# Nanobody variants against an FHA domain-containing protein from Spirochaetota

Target sequence: MSKEFKFPDNVFLEIAKGSGTGKKFPLTEKSMSIGRAQDCTVTIESEFISRRHAQIVFRCGHFTIIDLASRNKTKVNGHSHLEKNLKHLDIIAIGDTELVFNWPDQESYTREYLSPDEKNPH

Starting nanobody (both chains numbered sequentially): QVQLVESGGGLVQTGDSLRLSCAASGRTFSINIMGWFRQAPGKERELVAAINWNAGNTYYADFAKGRFTISRDNAKNMLYLRMSSLKPEDTAVYYCAARTFTIEGGKLILYDYWGQGTQVTVSS

Predicted structure:
């Protein structure tokens, strides 16, 4: 039986390096695109960022960043990933831009929505 | 949709080289990324290498850098993994994978396709 996961409040990305430093993007949808294209949920103006560079999806209680076959790759904490579950304060690097993933209540959320056994796999 | 068939696995000795192949068929025009994953007994499936299908830029796991080379032939819809300097810890089932991206109703939807895997066993 699958558990329903309520979409969390107060989750956002903040530009920490690059064009638009300090700008915050609330994560309010289950699927949000990141890229240079104007129709991306998180639009970042940079020639080093693909038109559709990455996507963040909420699934099974996690926010996952997914690389969309970008030219310059998507890094989390310095390492390139095709996809990666995000933790509060992870640094996402795309092109010349760094974004910080903010989910201050992540620990509380995870405790509420995961069984004790699922939080502590052996 | 997309079908993937791996080949080239087998039993080899430490230090040997081996080339894996993956043939893609079906709706291959929609493939954005292809890659190789592996799963050893008792471990989670892990990325080995991936390639942006059109642009050709590559991703490698740390253990693969310097030893493994991913390549593709777009015209033949073939993906390859050349593995050299093989070690017993490389023993695993190796899977070919493909990922497509489409926009449906204004949302970006991704689809993953997997082969059945090919066993690579590296003896001491």
């Amino acid at each position: 039986m699958s558990k329903e996961f309520k979409f969390p409040d107060n989750v956002f990305l903040e530009i920490a390096k690059g064009s638009g430093t300090g700008k915050k993007f609330p994560l309010t949808e289950k699927s949000m695109s990141i890229g240079r294209a104007q129709d991306c949920t998180v639009t970042i103006e940079s020639e080093f960022i693909s038109r559709r560079h990455a996507q963040i999806v909420f699934r099974c209680g996690h926010f996952t960043i997914i690389d969309l076959a970008s030219r310059n790759k998507t890094k989390v904490n310095g390492h390139s990933h095709l996809e990666k579950n995000l933790k509060h304060l992870d640094i996402i690097a795309i092109g010349d831009t760094e974004l910080v993933f903010n989910w201050p209540d992540q620990e509380s959320y995870t405790r509420e929505y995961l069984s004790p056994d699922e939080k502590n796999p052996h | 949709q997309v079908q993937l068939v791996e080949s080239g696995g087998g039993l080899v000795q430490t230090g040997d080289s081996l080339r894996l192949s993956c043939a893609a068929s079906g709706r291959t025009f929609s493939i954005n990324i292809m890659g190789w994953f592996r799963q050893a007994p008792g471990k989670e499936r892990e990325l080995v290498a991936a390639i942006n299908w059109n642009a050709g830029n590559t991703y490698y796991a740390d253990f693969a850098k310097g030893r493994f080379t991913i390549s593709r032939d777009n015209a033949k819809n073939m993906l390859y993994l050349r593995m050299s300097s093989l070690k017993p810890e490389d023993t695993a089932v190796y899977y070919c994978a493909a990922r497509t991206f489409t926009i449906e109703g204004g949302k970006l939807i991704l689809y993953d396709y997997w082969g059945q895997g090919t066993q690579v066993t590296v003896s001491s």

All structures and binding effects here were computed, and none was measured experimentally.

## 1. I103->G + E104->D + G105->S

This CDR3 variant seemed, by prediction, to bind far less strongly than the starting sequence. It had no reliable pose. I103 had only grazed target R52 and the other two positions had no stable contact, so the contacts did not explain the loss.

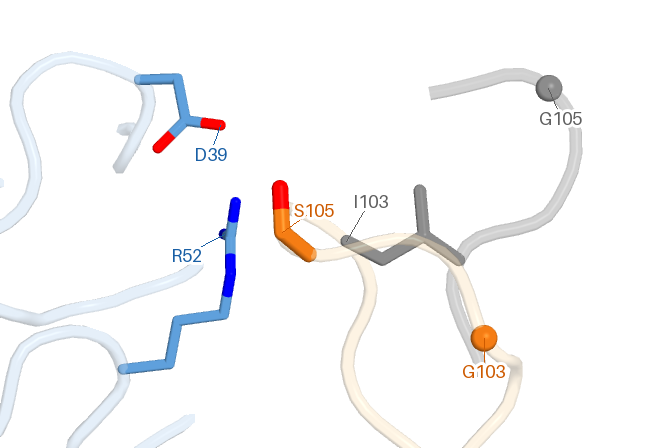
G105->S and I103->G on the parent's pose near target D39 and R52, with old side chains gray, new ones orange and target residues blue. Each close-up shows one of several predicted models, with close polar atoms joined by dashes; only those that persist from model to model count as bonds in the text.

## 2. Y59->D + I103->N + L108->D

Against the parent sequence, this variant likely lost heavily on predicted binding. Its placement was uncertain. Y59 in CDR2 had hydrogen-bonded to target D67 and rested against K73, S80 and L82, while L108 in CDR3 had lain against target Q55 and L68. Aspartates plausibly suited neither site, bringing charge to nonpolar surfaces and close to D67.

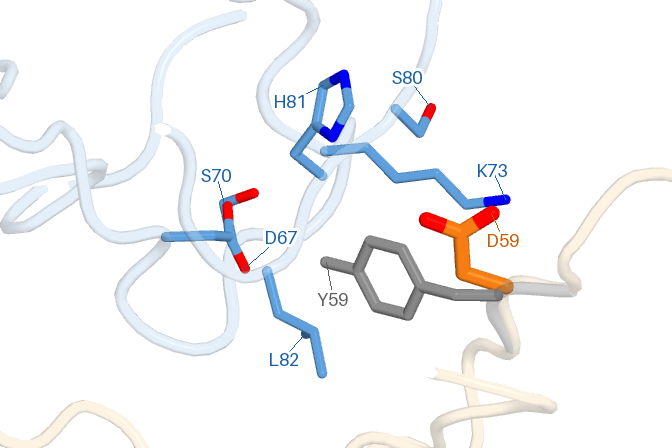
Y59->D on the parent's pose, with target D67, K73 and L82.

## 3. Y59->I + G105->S

Modelled engagement of the target waned sharply. No dependable pose emerged. Isoleucine lacked the tyrosine's flat ring and its hydroxyl for target D67, a likelier cause than the change at noncontacting position 105.

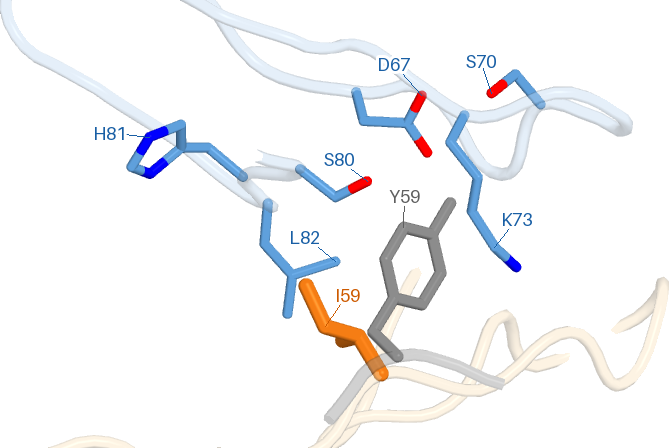
Y59->I among target D67, K73, S80 and L82.

## 4. E104->D + G105->S + L108->I

In silico, these mutations raised affinity, and the variant became the parent sequence. I108 kept the backbone hydrogen bond to target Q55 and the packing against Q55 and L68, and also reached target R52, as did binder I103. D104 and S105 made no stable contact. Isoleucine's earlier branching may have fitted this surface better, although a change in loop shape could also have contributed.

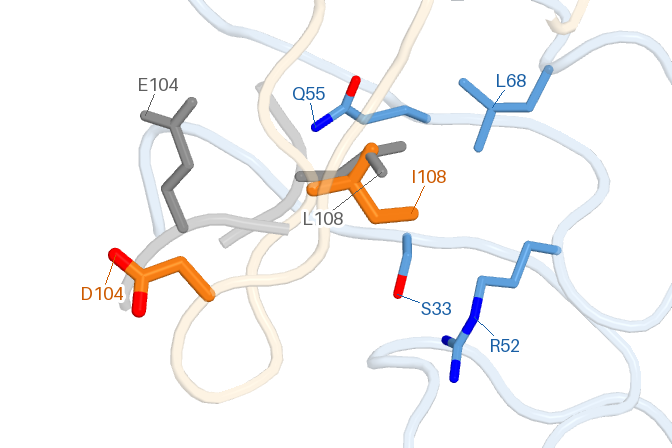
L108->I and E104->D, with target R52, Q55 and L68.

## 5. K107->R + I108->L

Predicted affinity decreased greatly. The complex was poorly defined. K107 in CDR3 had formed a salt bridge with target E29, and arginine kept that charge, so suspicion fell on its different shape or on the return to leucine at 108.

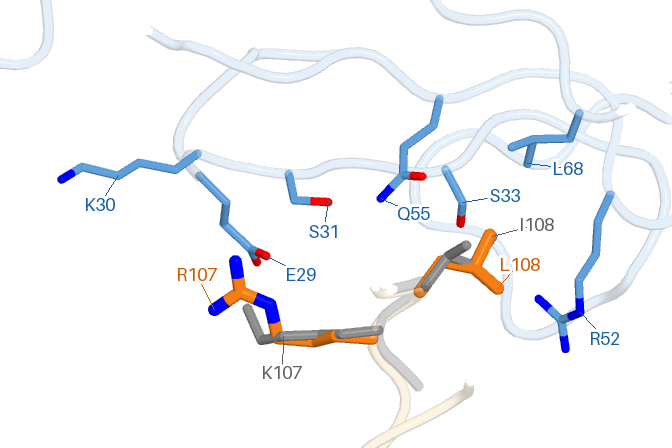
I108->L and K107->R, with target E29, R52, Q55 and L68.

## 6. I108->L + D112->V

In this binder, the pair markedly reduced computed binding. No trustworthy pose remained. D112 had no lasting target contact, so undoing the fit of I108 against target R52 was one explanation, and disturbing the base of CDR3 another.

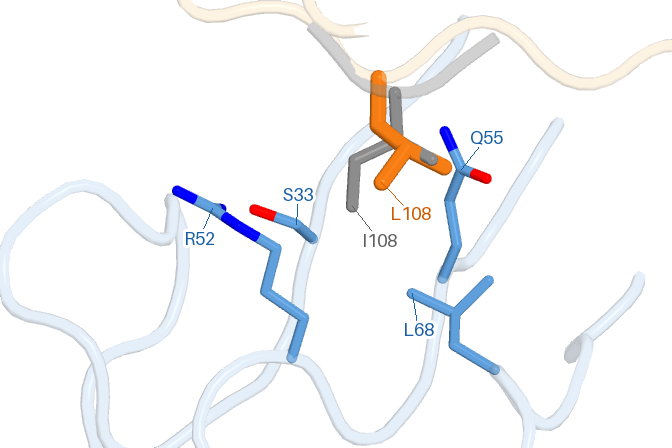
I108->L beside target S33, R52, Q55 and L68.

## 7. Y59->I + I103->G + I109->L

The variant appeared in modelling to bind much more weakly than the parent sequence. Its position was unresolved. It gave up both the ring facing target K73 and L82 and the side chain touching target R52, either of which may have mattered. I109 had made no stable contact.

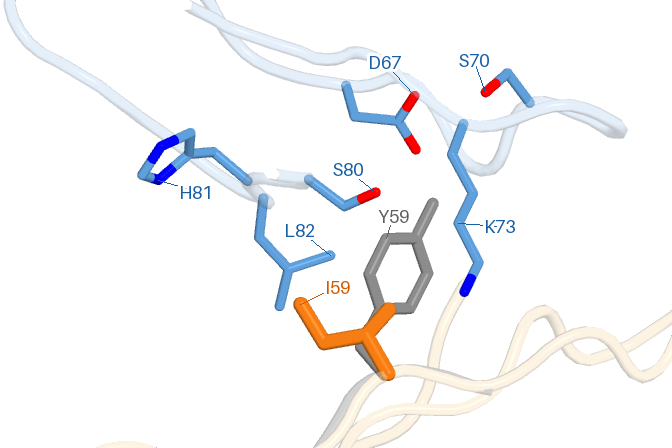
Y59->I on the parent's pose, with target D67, K73 and L82.

## 8. R99->G + F101->Y

Against the parent sequence, this CDR3 pair was predicted to lose by a wide margin. No credible pose formed. Glycine could not replace the salt bridge from R99 to target E83, and tyrosine added a polar hydroxyl to the ring that had leaned on target L68.

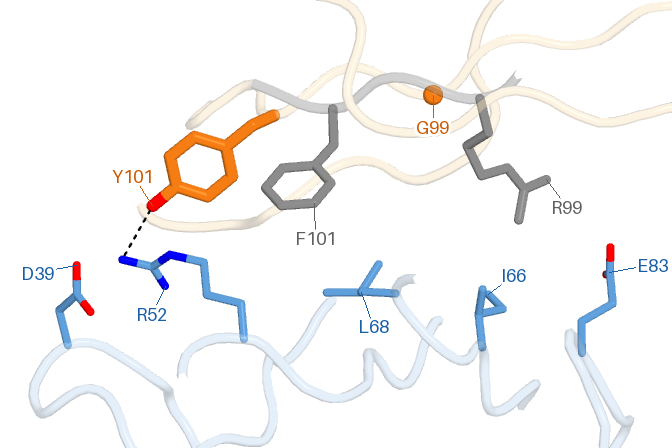
F101->Y and R99->G, with target I66, L68 and E83.

## 9. A55->N + Y59->I + I103->G

Computed engagement fell steeply. The pose was again unreliable. A55 in CDR2 had no stable contact to lose, and the other two mutations repeated those of variant 7, suggesting that the missing ring or the lost packing on target R52 was responsible.

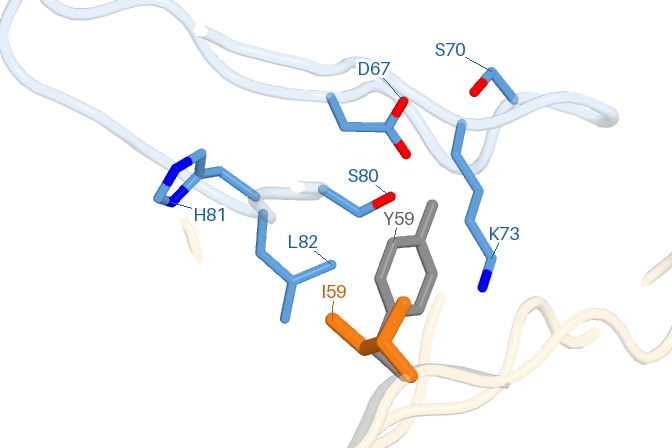
Y59->I on the parent's pose, near target D67, S80 and L82.

## 10. N32->L + N52->F

In silico, these mutations lowered affinity substantially. The binder found no settled placement. N32 in CDR1 had only brushed target A69, but N52 in CDR2 had hydrogen-bonded to the backbone of target A69 and S70. Phenylalanine could not make those bonds and may have crowded the loop.

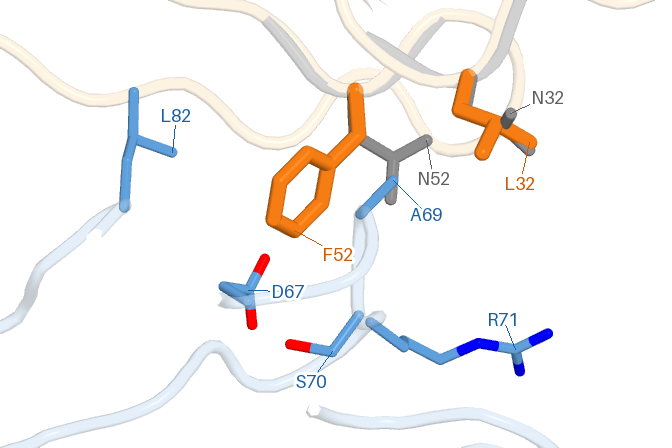
N52->F and N32->L on the parent's pose, with target A69, S70 and R71.

## 11. Y59->S + L110->V

The variant's expected affinity dropped a long way. Its pose could not be trusted. Both side chains shrank, probably leaving gaps where Y59 had covered target K73 and L82 and where L110, in CDR3, had met target I66.

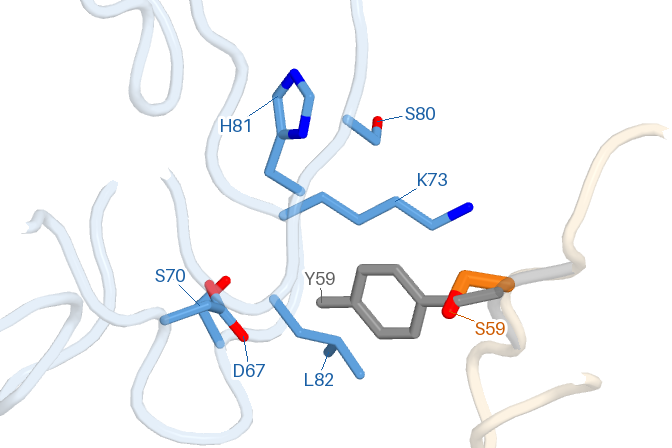
Y59->S on the parent's pose, with target D67, K73 and L82.

## 12. N52->D + Y59->R + R99->Y

This combination reduced predicted binding. D52 formed a salt bridge with target K73 but lost the backbone bonds to A69 and S70. R59 paired with target D67 and binder D112, yet sat close to the like charge of target K73, whose hydrogen bond to the backbone of binder T58 disappeared.

Y99 traded the salt bridge with target E83 for a hydrogen bond and packing on I66, L82 and E83, while framework F37 also reached L82 and E83. The gains apparently did not repay the lost bonds and the repulsion.

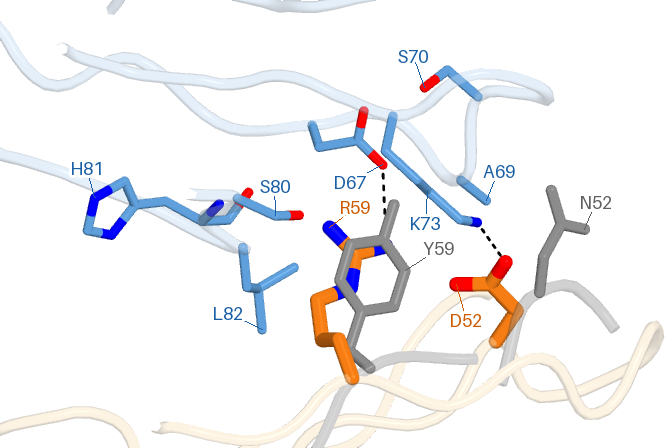
Y59->R and N52->D, with target D67, A69, S70 and K73.

## 13. S105->G + I108->L + Y111->Q

It seemed from the model that this variant bound far less tightly than the parent sequence. No convincing pose was found. Only I108 had held the target steadily, at R52, Q55 and L68, though the other CDR3 mutations may have altered the loop's support.

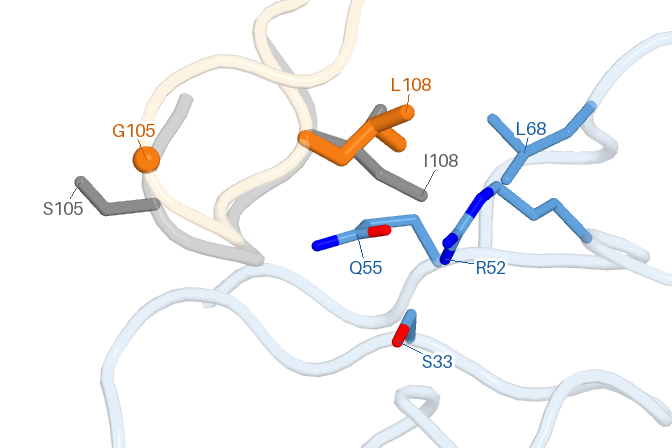
I108->L and S105->G, with target R52, Q55 and L68.

## 14. F29->S + I108->L

Against the parent sequence, this pair likely lost on computed binding. Its pose was uncertain. Binder F29 in CDR1 had no stable target contact. Every return to leucine at 108 had now fared worse, which suggested a preference for isoleucine, although the reversal was never tested alone.

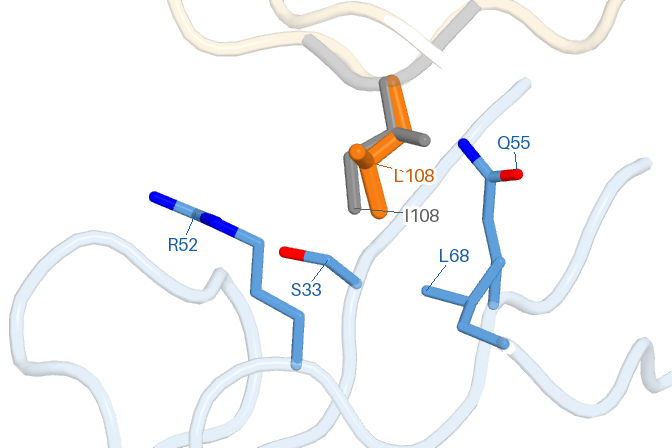
I108->L facing target S33, R52, Q55 and L68.

## 15. I33->M + R99->H + L110->Y

Predicted engagement of the target weakened drastically. No pose was well supported. Histidine, shorter and mostly neutral, was probably a poor partner for target E83. Methionine and tyrosine may also have overfilled the spaces where binder I33 had met target A69 and L110 had met target I66.

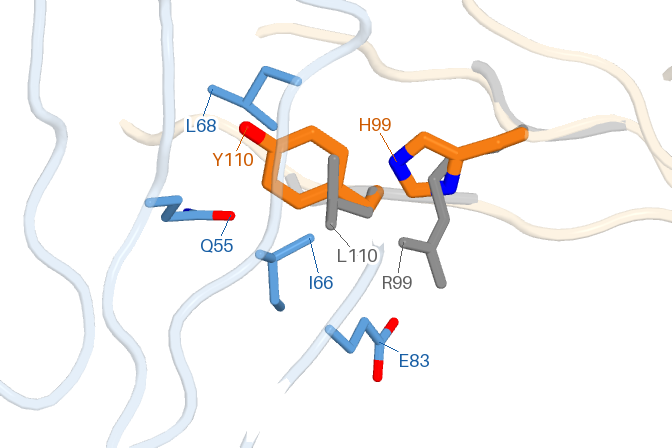
L110->Y and R99->H on the parent's pose, with target I66, L68 and E83.

## 16. I103->G + K107->R

In silico, the pair cut affinity severely. The binding arrangement was unclear. Glycine removed the side chain lying against target R52 and may have loosened CDR3, while arginine reshaped the partner of target E29. Each had appeared in earlier losses, but never alone.

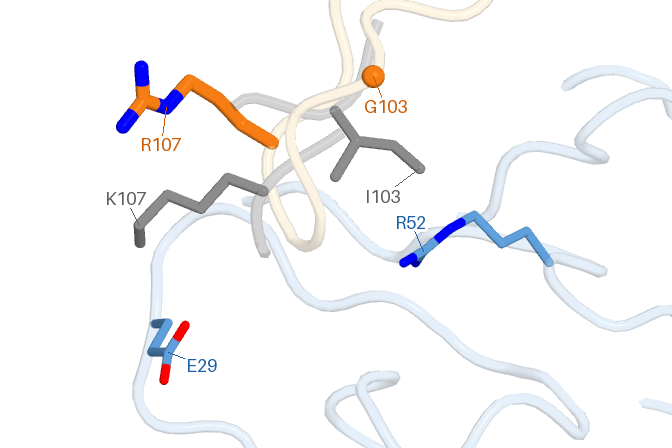
K107->R and I103->G, with target E29 and R52.

## 17. A55->N + I109->L

Predicted affinity increased, and this variant became the parent sequence. Where alanine had made no stable contact, N55 hydrogen-bonded to the backbone of target R71. L109, like the isoleucine before it, had no steady contact. The new bond was the likelier source of the gain, and both mutations had previously accompanied Y59->I + I103->G, which may have masked any benefit.

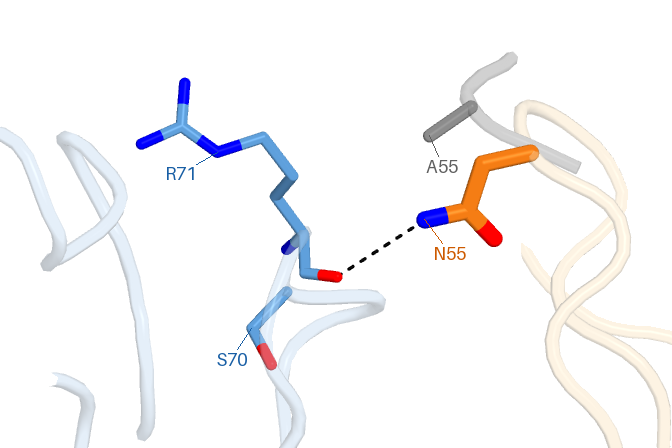
A55->N beside target S70 and R71.

## 18. N52->S + Y59->W

In this binder, the pair boosted modelled binding, and both mutations were kept. W59 lost the hydrogen bond to target D67 and the contact with S80, but spread its larger ring across D67, K73, H81 and L82. Binder I33, L47 and A50 no longer touched L82.

S52 only skimmed target A69, giving up the backbone bonds to A69 and S70. N55 took these over, and binder N57 also bonded to the S70 backbone. The smaller serine may have let CDR2 resettle around the tryptophan, but the two effects were not separated.

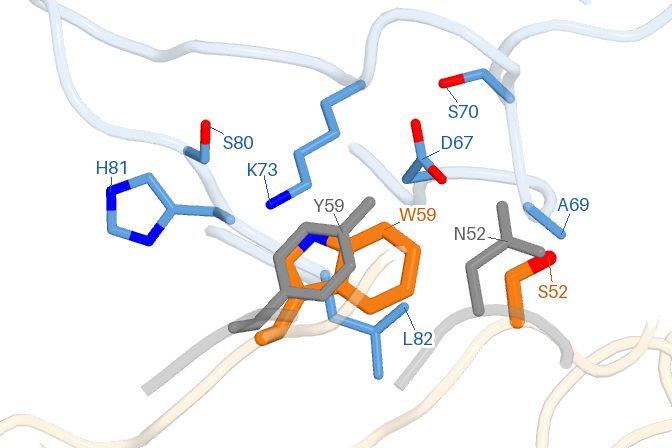
Y59->W and N52->S, with target D67, A69, S70, K73, H81 and L82.

## What the predictions favor

Variant 18 was the best overall, with a confidently modelled interface and far stronger predicted binding than the start. It carried N52->S + A55->N + Y59->W + E104->D + G105->S + L108->I + I109->L.

Final sequence: QVQLVESGGGLVQTGDSLRLSCAASGRTFSINIMGWFRQAPGKERELVAAISWNNGNTWYADFAKGRFTISRDNAKNMLYLRMSSLKPEDTAVYYCAARTFTIDSGKILLYDYWGQGTQVTVSS

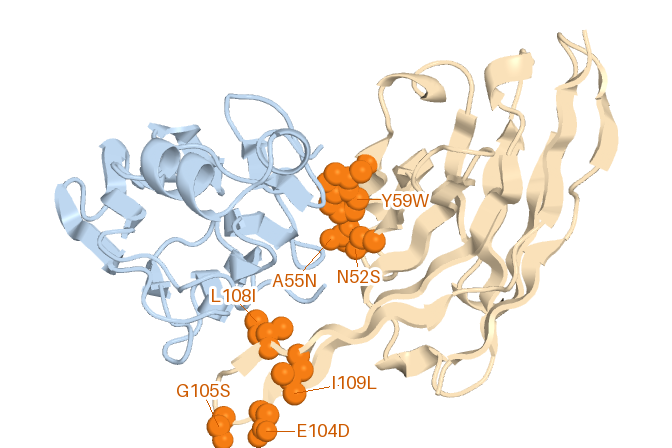
The final complex, with the target pale blue, the binder pale orange and side chains that differ from the start as orange spheres.

Since mutations always came in groups, the preferences at single positions are inferences. In CDR2, the predictions favored a large aromatic at 59, over target D67, K73, H81 and L82. They also favored asparagines at 55 and 57 to bond with the backbone of the target's A69 to R71 loop, a small polar residue at 52 alongside W59, and the T58 backbone bond to target K73.

In CDR3, they favored arginine at 99 for target E83, with nonpolar side chains nearby: F101 on target L68, I103 on R52, L110 on I66, and I108 on S33, R52, Q55 and L68, its backbone bonded to Q55. In CDR1, binder I33 remained against target A69.

The predictions argued against small, aliphatic or charged residues at binder position 59, phenylalanine at 52, replacing R99, shrinking I103, arginine at 107, leucine or aspartate at 108, and resizing L110.